# A nanobody against a Verrucomicrobiota DUF2007 domain-containing protein

Target, a DUF2007 domain-containing protein from Verrucomicrobiota: MQEVYRHHDSSSIGLIDGILRESGIPTLVKNWTGGNITEIPIPSLYPSIHVLEDAQADEAKRIIEEYLHQDTKELPEWTCPNCHNTVDGYLSECWSCQTER

Starting nanobody, numbered sequentially along the chain: QVQLQESGGGSVQPGGSLTLSCAASGYTSSIYMSGWFRQAPGKENEGVAAIYGSYGRTTYADSVKGRFTISRDNAKDTVYLRMNSLKPEDTAIYYCASHDGIFHPGGRFDYWGQGTQVTVSS

Modelled complex:
Amino acid sequence: MQEVYRHHDSSSIGLIDGILRESGIPTLVKNWTGGNITEIPIPSLYPSIHVLEDAQADEAKRIIEEYLHQDTKELPEWTCPNCHNTVDGYLSECWSCQTER
Amino acid sequence: QVQLQESGGGSVQPGGSLTLSCAASGYTSSIYMSGWFRQAPGKENEGVAAIYGSYGRTTYADSVKGRFTISRDNAKDTVYLRMNSLKPEDTAIYYCASHDGIFHPGGRFDYWGQGTQVTVSS
């Protein structure tokens, strides 16, 4: 059993869990209620998705990545207004200084 | 938690080459993005290179494009920075960084290594 996704937002966990299971990848979700219980982020308490078969972990990660980035994968490059680095359209914040697009 | 350890730093003549390694341990299956940062004496920390996504997309600071190459070996949970044509201005402590989670659209890094010194001098 291997963790493939963790997020404080339990709605995002439910959607991604559903996509994996519909793709034929059996999963277990841990800490369903942990993500929004406190105002202080505690990542060890975040809801997390685990694939039951370790051999499916790489496929599961590809499915998750494609789902999360379906709207951004063809966006043009942009220039960070703060540090002036060229940023891939795939990213909504600068990789170097975290300035938002 | 993810733990990162850099290696491969050292001293080299201008025009020389070094390869840095960053070995990750812990919950590495959640790592989406890894990067290299550097801090020269008296300067702010700056991004050097990043690798992200399941297919290993890369990005570089303009100052290192064409000279540095970031790469990743998922079987070893290791990220590399191959540095060629080194210049005195590349002298810095180099830090490996990664973020926890499959997707962080902002490229934020949650985990940092302790750093490895690179010195380029004649």

All structures and binding effects here were computed, so they are plausible estimates and not measurements.

## Loop contacts around target W95, S92 and E65

The first mutant combined M33→F in CDR1 with G53→K in CDR2. Binder M33 had packed against target W95, while G53 grazed target E65. The pair was predicted to be a regression from the current lead, the starting design. No reliable binding pose emerged. Either larger side chain might have crowded the interface.

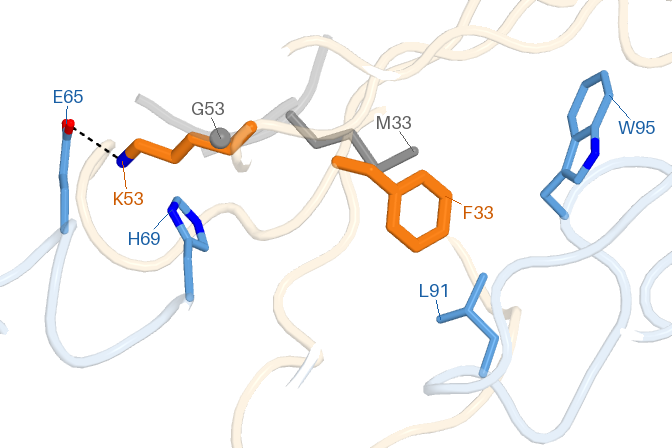
M33→F and G53→K near target E65 and W95, with old side chains gray, new ones orange and target residues blue. These views use one predicted model apiece and draw its polar contacts as dashes; the discussion ignores those that don't recur across predictions.

P105→N changed a CDR3 proline whose backbone hydrogen-bonded to target S92. Versus the current lead, it was predicted to bind about equally well. N105 kept the backbone pairing with S92, although binder T59 lost its hydrogen bond to target W95. The pairing apparently did not require a proline ring.

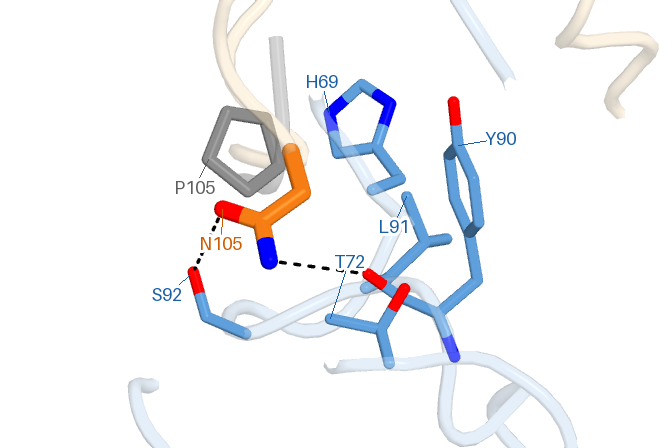
P105→N near target Y90, L91 and S92.

S30→V replaced a CDR1 serine that brushed target E3. Put simply, the binder was expected to stick much as before. V30 lightly touched target K61, binder F103 gained contact with target Y5, and binder T59 lost its hydrogen bond to target W95. Neither side chain at position 30 seemed to contribute much.

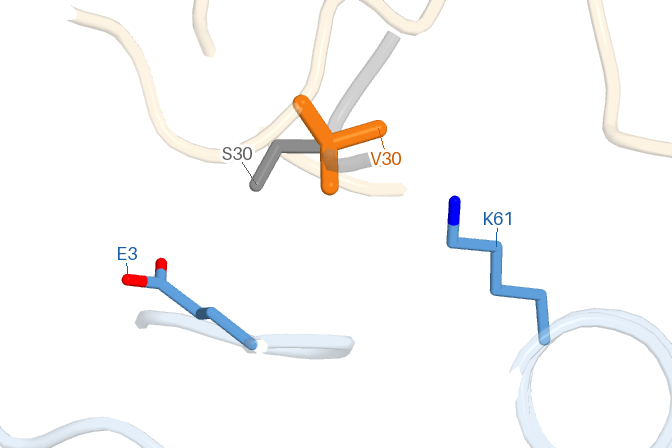
S30→V near target E3 and K61.

S29→M and F103→W came together. Binder S29 had hydrogen-bonded to the backbone of target E3, and F103 had rested on target H69. The computed result was essentially no change from the current lead. M29 made no lasting contact, while W103 packed against target Y5 and L68, so a loss and a gain may have cancelled.

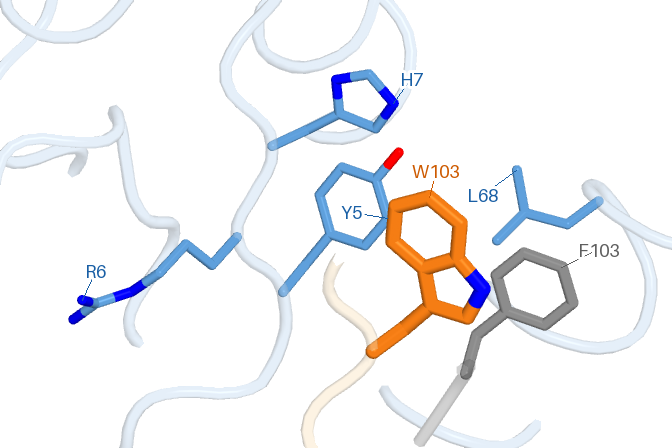
F103→W near target Y5 and L68, with the old binder overlaid on the new pose.

G106→K added a positive charge at a CDR3 glycine that skimmed target S92, E93, C94 and Q98. Versus the current lead, predicted binding was about the same. The lysine lay against E93 without forming a salt bridge, which may explain why its charge brought no benefit.

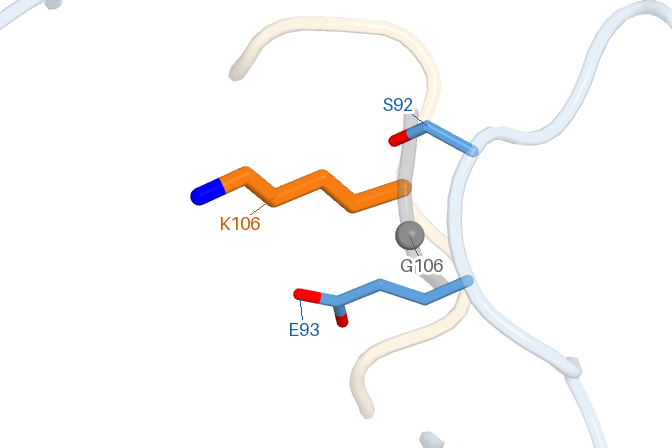
G106→K near target S92 and E93.

G53→R changed only the binder glycine beside target E65. In short, the nanobody was predicted to stick less tightly, and the starting design remained the lead. The mutant could not be placed with confidence, suggesting little room for a long side chain next to this target helix.

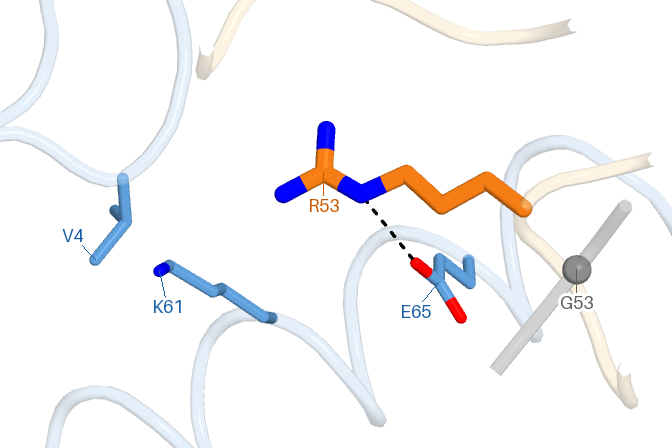
G53→R near target V4, K61 and E65.

## CDR3 at target L91 and K61

P105→G was paired with G107→I. Binder P105 had bonded through its backbone to target S92, and G107 had scarcely reached target Q98. The prediction was an improvement on the current lead, and both substitutions were carried forward. G105 still bonded to S92, and I107 packed against target L91 and W95. Binder S30 also gained a backbone hydrogen bond to target K61, and binder H104 met target L68. Covering a hydrophobic patch with isoleucine was a plausible cause, but neither substitution was tested alone.

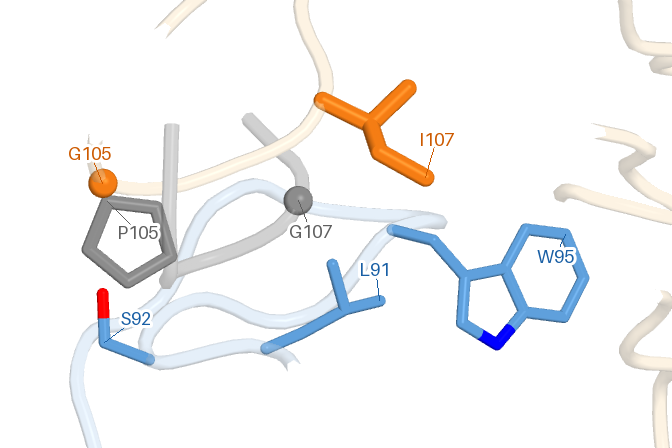
P105→G and G107→I near target L91, S92 and W95.

D100→N neutralized a CDR3 aspartate whose backbone hydrogen-bonded to target K61. Versus the current lead, it was predicted to bind far better, and it was retained. N100 kept that bond and added one to target Q2. In CDR1, T28 and S29 gained hydrogen bonds to target D54 and Q2 respectively, and Y32 settled against target K61. Packing was lost between binder S29 and Q2, and between binder Y52 and target L91. The amide, which can donate hydrogen bonds, probably suited Q2, and removing a negative charge may have eased the approach to an acidic target.

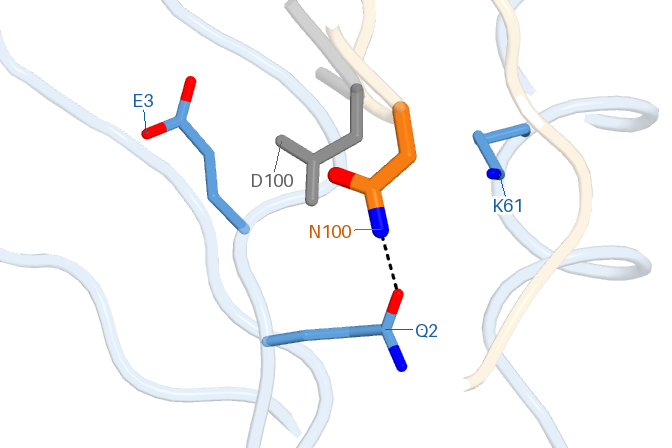
D100→N near target Q2, E3 and K61.

## CDR2 and the target's acidic residues

G53→N put a modest polar side chain on the binder glycine bordering target E65. Put simply, the binder was expected to stick far less tightly than the current lead. As with lysine and arginine here, no dependable pose was found. The position probably needed glycine's small size or backbone freedom.

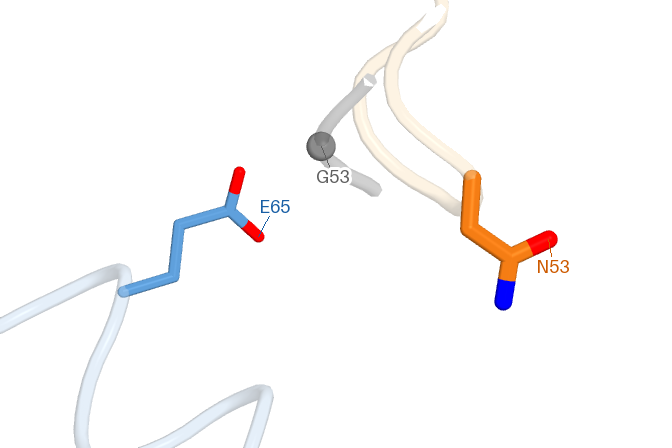
G53→N near target E65, with the mutant overlaid on the earlier design's pose.

S54→R was combined with G106→N. Binder S54 had hydrogen-bonded to target E65 through backbone and side chain, while G106 grazed target L91 and E93. The computed outcome was a large regression from the current lead. The pose became uncertain. Losing the serine's fit to E65 was a reasonable explanation, though N106 could have contributed.

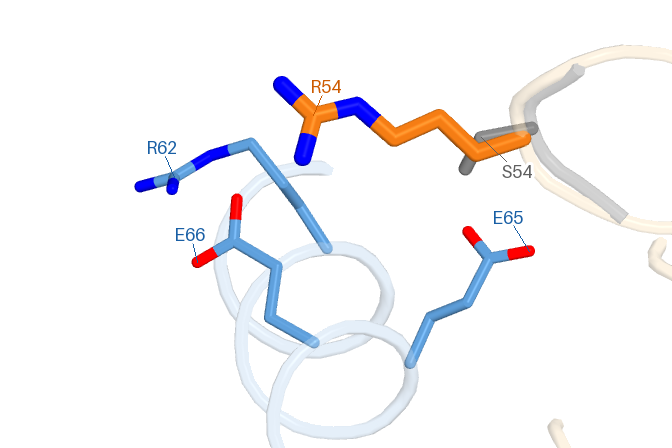
S54→R near target R62, E65 and E66, with the mutant overlaid on the earlier design's pose.

T28→K and R108→V altered CDR1 and CDR3. Binder T28 had hydrogen-bonded to target Q2 and D54, while R108 formed a salt bridge with target E93 and leaned on P43 and Q98. Versus the current lead, predicted binding was far worse. K28 only brushed target M1 and Q2, V108 held no steady contact, and binder Y32 stopped packing against target K61. Either set of lost polar contacts could have been responsible.

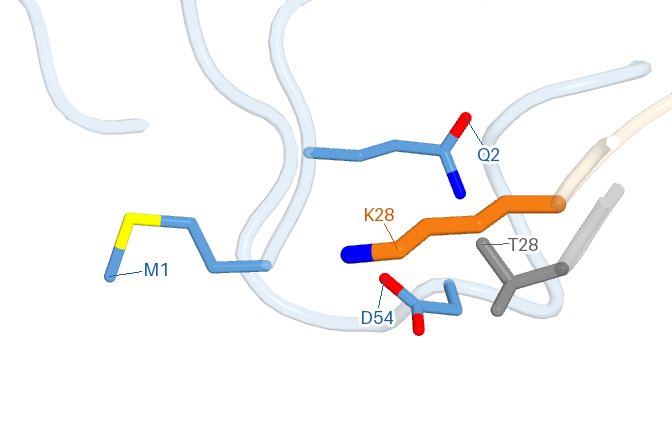
T28→K near target M1, Q2 and D54.

R57→L replaced a CDR2 arginine lying against target Y90. In plain terms, the binder was predicted to stick far less tightly. No convincing pose remained. This arginine had formed a salt bridge with target D88 in the starting design, so its charge and reach may both have mattered.

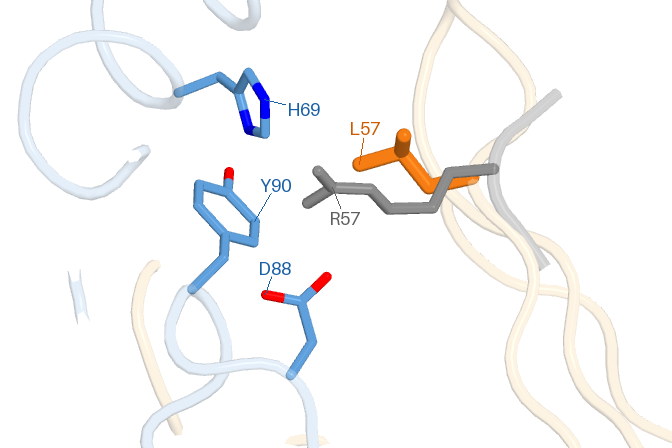
R57→L near target H69, D88 and Y90.

## Around target Y5 and Y90

H104→P changed a CDR3 histidine that hydrogen-bonded to target Y5, packed against Y5 and H7, and paired with the backbone of R6. The model indicated a regression from the current lead. Proline kept the packing but lost the hydrogen bonds, probably because it lacks both a backbone NH and a polar side chain. CDR1 also lost contacts, and binder R108 came near the like-charged target R6.

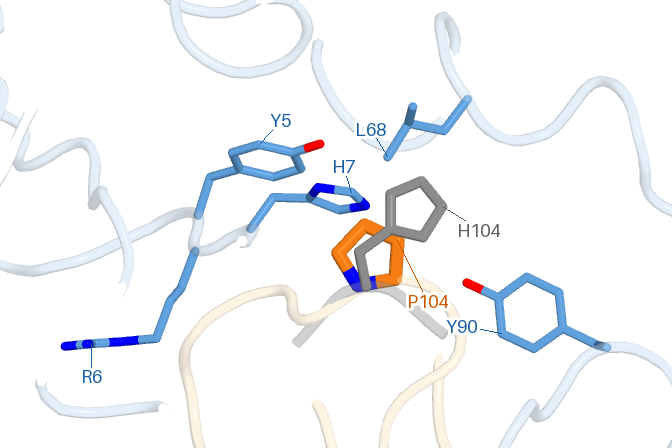
H104→P near target Y5, R6 and H7.

G105→M added a side chain where the binder's backbone bonded to target S92. Versus the current lead, it was predicted to bind about equally well and was not kept. M105 preserved the S92 bonds and packed against target Y90, but binder Y52 and R57 lost their packing there. It seemed to trade one contact for another.

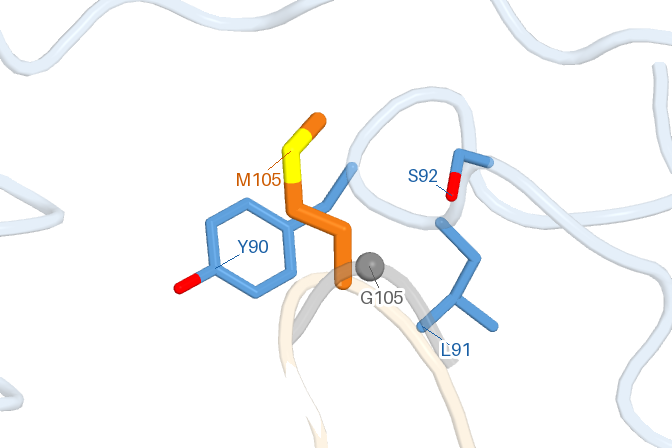
G105→M near target Y90, L91 and S92.

Y52→F was made together with N100→F. Binder Y52 had hydrogen-bonded to target D88 and rested on Y90, while binder N100 bonded to target Q2 and K61. The prediction was a large regression from the current lead. F52 packed against target Y90 and L91, and F100 kept the backbone bond to K61, but the bonds to D88 and Q2 vanished, along with several CDR1 contacts. Aromatic bulk apparently could not replace the polar groups, although each substitution's share was unknown.

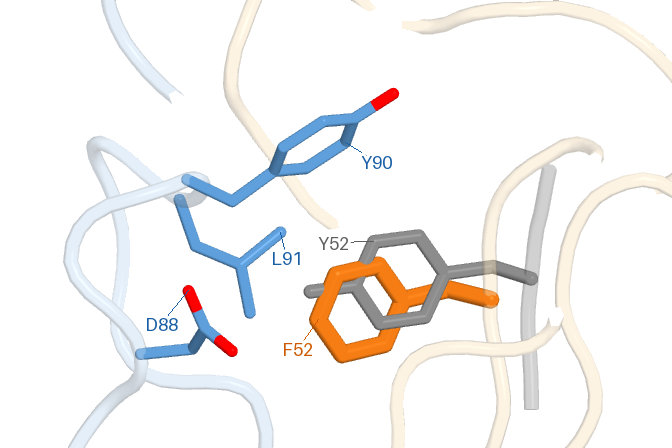
Y52→F near target D88, Y90 and L91.

Y32→H accompanied G105→L. Binder Y32 had packed against target K61 and E65 and hydrogen-bonded to E65, while G105 bonded to target S92. Versus the current lead, modelled binding was far worse. The pose shifted, neither new residue kept a stable contact, and binder T28 lost its hold on target Q2 and D54. Since position 105 had tolerated methionine and asparagine, suspicion fell on the lost tyrosine, though leucine's shape might also have interfered.

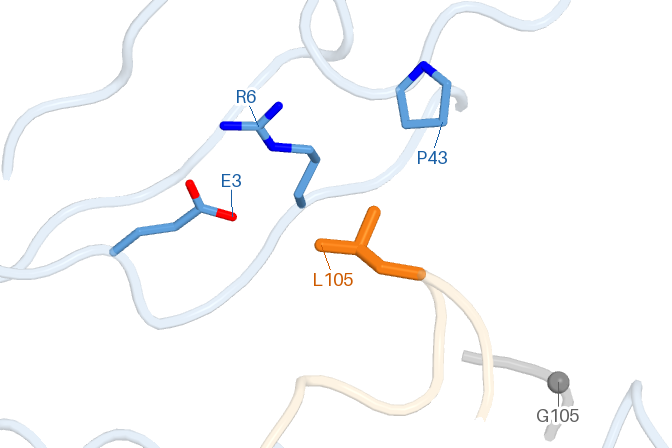
G105→L near target E3, R6 and P43, with the old binder overlaid on the new pose.

## The target's K61 helix and E93 loop

S29→D introduced a negative charge at a CDR1 serine that hydrogen-bonded to target Q2 and K61. Put simply, the binder was expected to stick far less tightly. D29 formed a salt bridge with K61 and touched target A57, but lost the Q2 bond and sat close to target D58. Repulsion and the lost bond probably outweighed the new salt bridge.

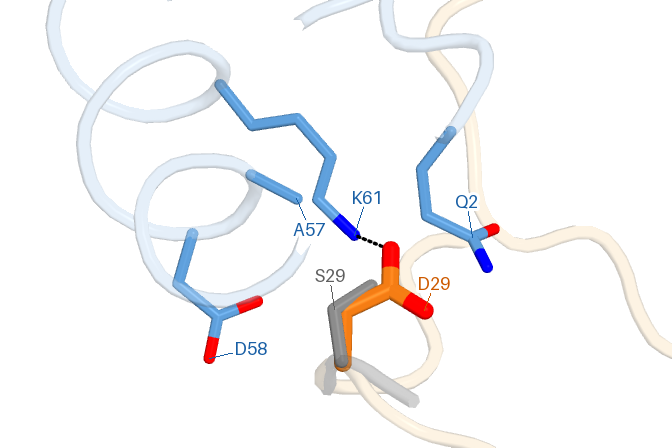
S29→D near target Q2, A57, D58 and K61.

I102→Y enlarged a CDR3 residue that nestled among target Y5, K61 and I64 and paired with the backbone of V4 and R6. The computed result was a large regression from the current lead. Y102 lay against target Y5, E65 and L68, the backbone pairing disappeared, and CDR1 lost bonds to target Q2 and D54. The ring was probably too bulky to let the loop align with the target strand.

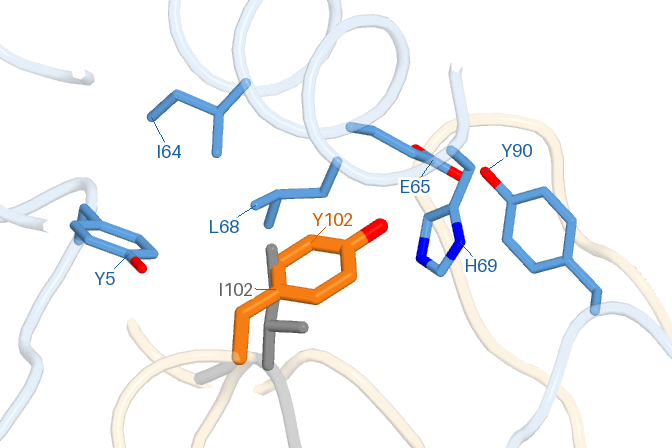
I102→Y near target Y5, I64, E65 and L68, with the old binder overlaid on the new pose.

G106→R replaced the CDR3 glycine that lightly touched target L91 and E93. Versus the current lead, it was predicted to bind better, and it was kept. R106 packed against E93 and formed salt bridges with target E93 and E100. Arginine's longer reach and broad charged group may have achieved what lysine had not, although lysine was tested in an earlier lead.

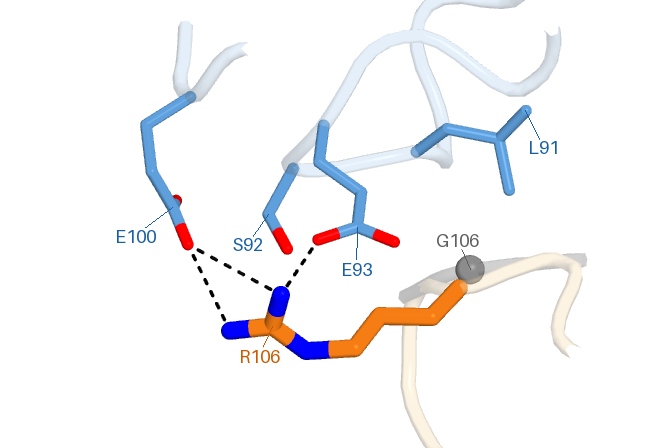
G106→R near target L91, S92, E93 and E100.

## The whole interface

The best design carried D100→N, P105→G, G106→R and G107→I, and was predicted to bind far better than the starting nanobody, with a confidently modelled interface.

Final sequence: QVQLQESGGGSVQPGGSLTLSCAASGYTSSIYMSGWFRQAPGKENEGVAAIYGSYGRTTYADSVKGRFTISRDNAKDTVYLRMNSLKPEDTAIYYCASHNGIFHGRIRFDYWGQGTQVTVSS

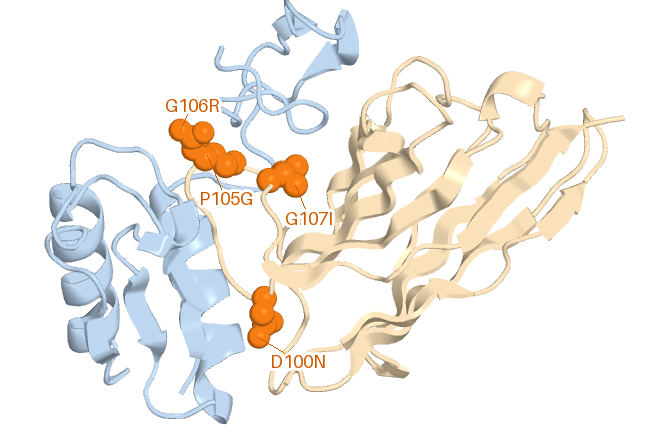
The final complex, with the target pale blue, the binder pale orange and side chains that differ from the start as orange spheres.

The predictions favored a CDR3 that paired its backbone with the target, through I102 and H104 at the V4–R6 strand and through position 105 at S92. They favored a compact hydrophobic side chain at binder position 102 and a hydrogen-bonding one at 104, while 105 accepted several residues. The best design also covered target L91 and W95 with I107 and met the acidic E93 loop with R106 and R108.

Near target Q2 and the adjacent helix, the predictions favored neutral hydrogen-bonding residues: binder N100 and S29 and, on evidence from paired substitutions only, T28, Y32 and S54. Binder Y52 and R57 supplied a hydroxyl and a positive charge for target D88. The changes to avoid were a side chain at binder position 53, a negative charge at 29 or 100, leucine at 57, a bulky ring at 102 and proline at 104.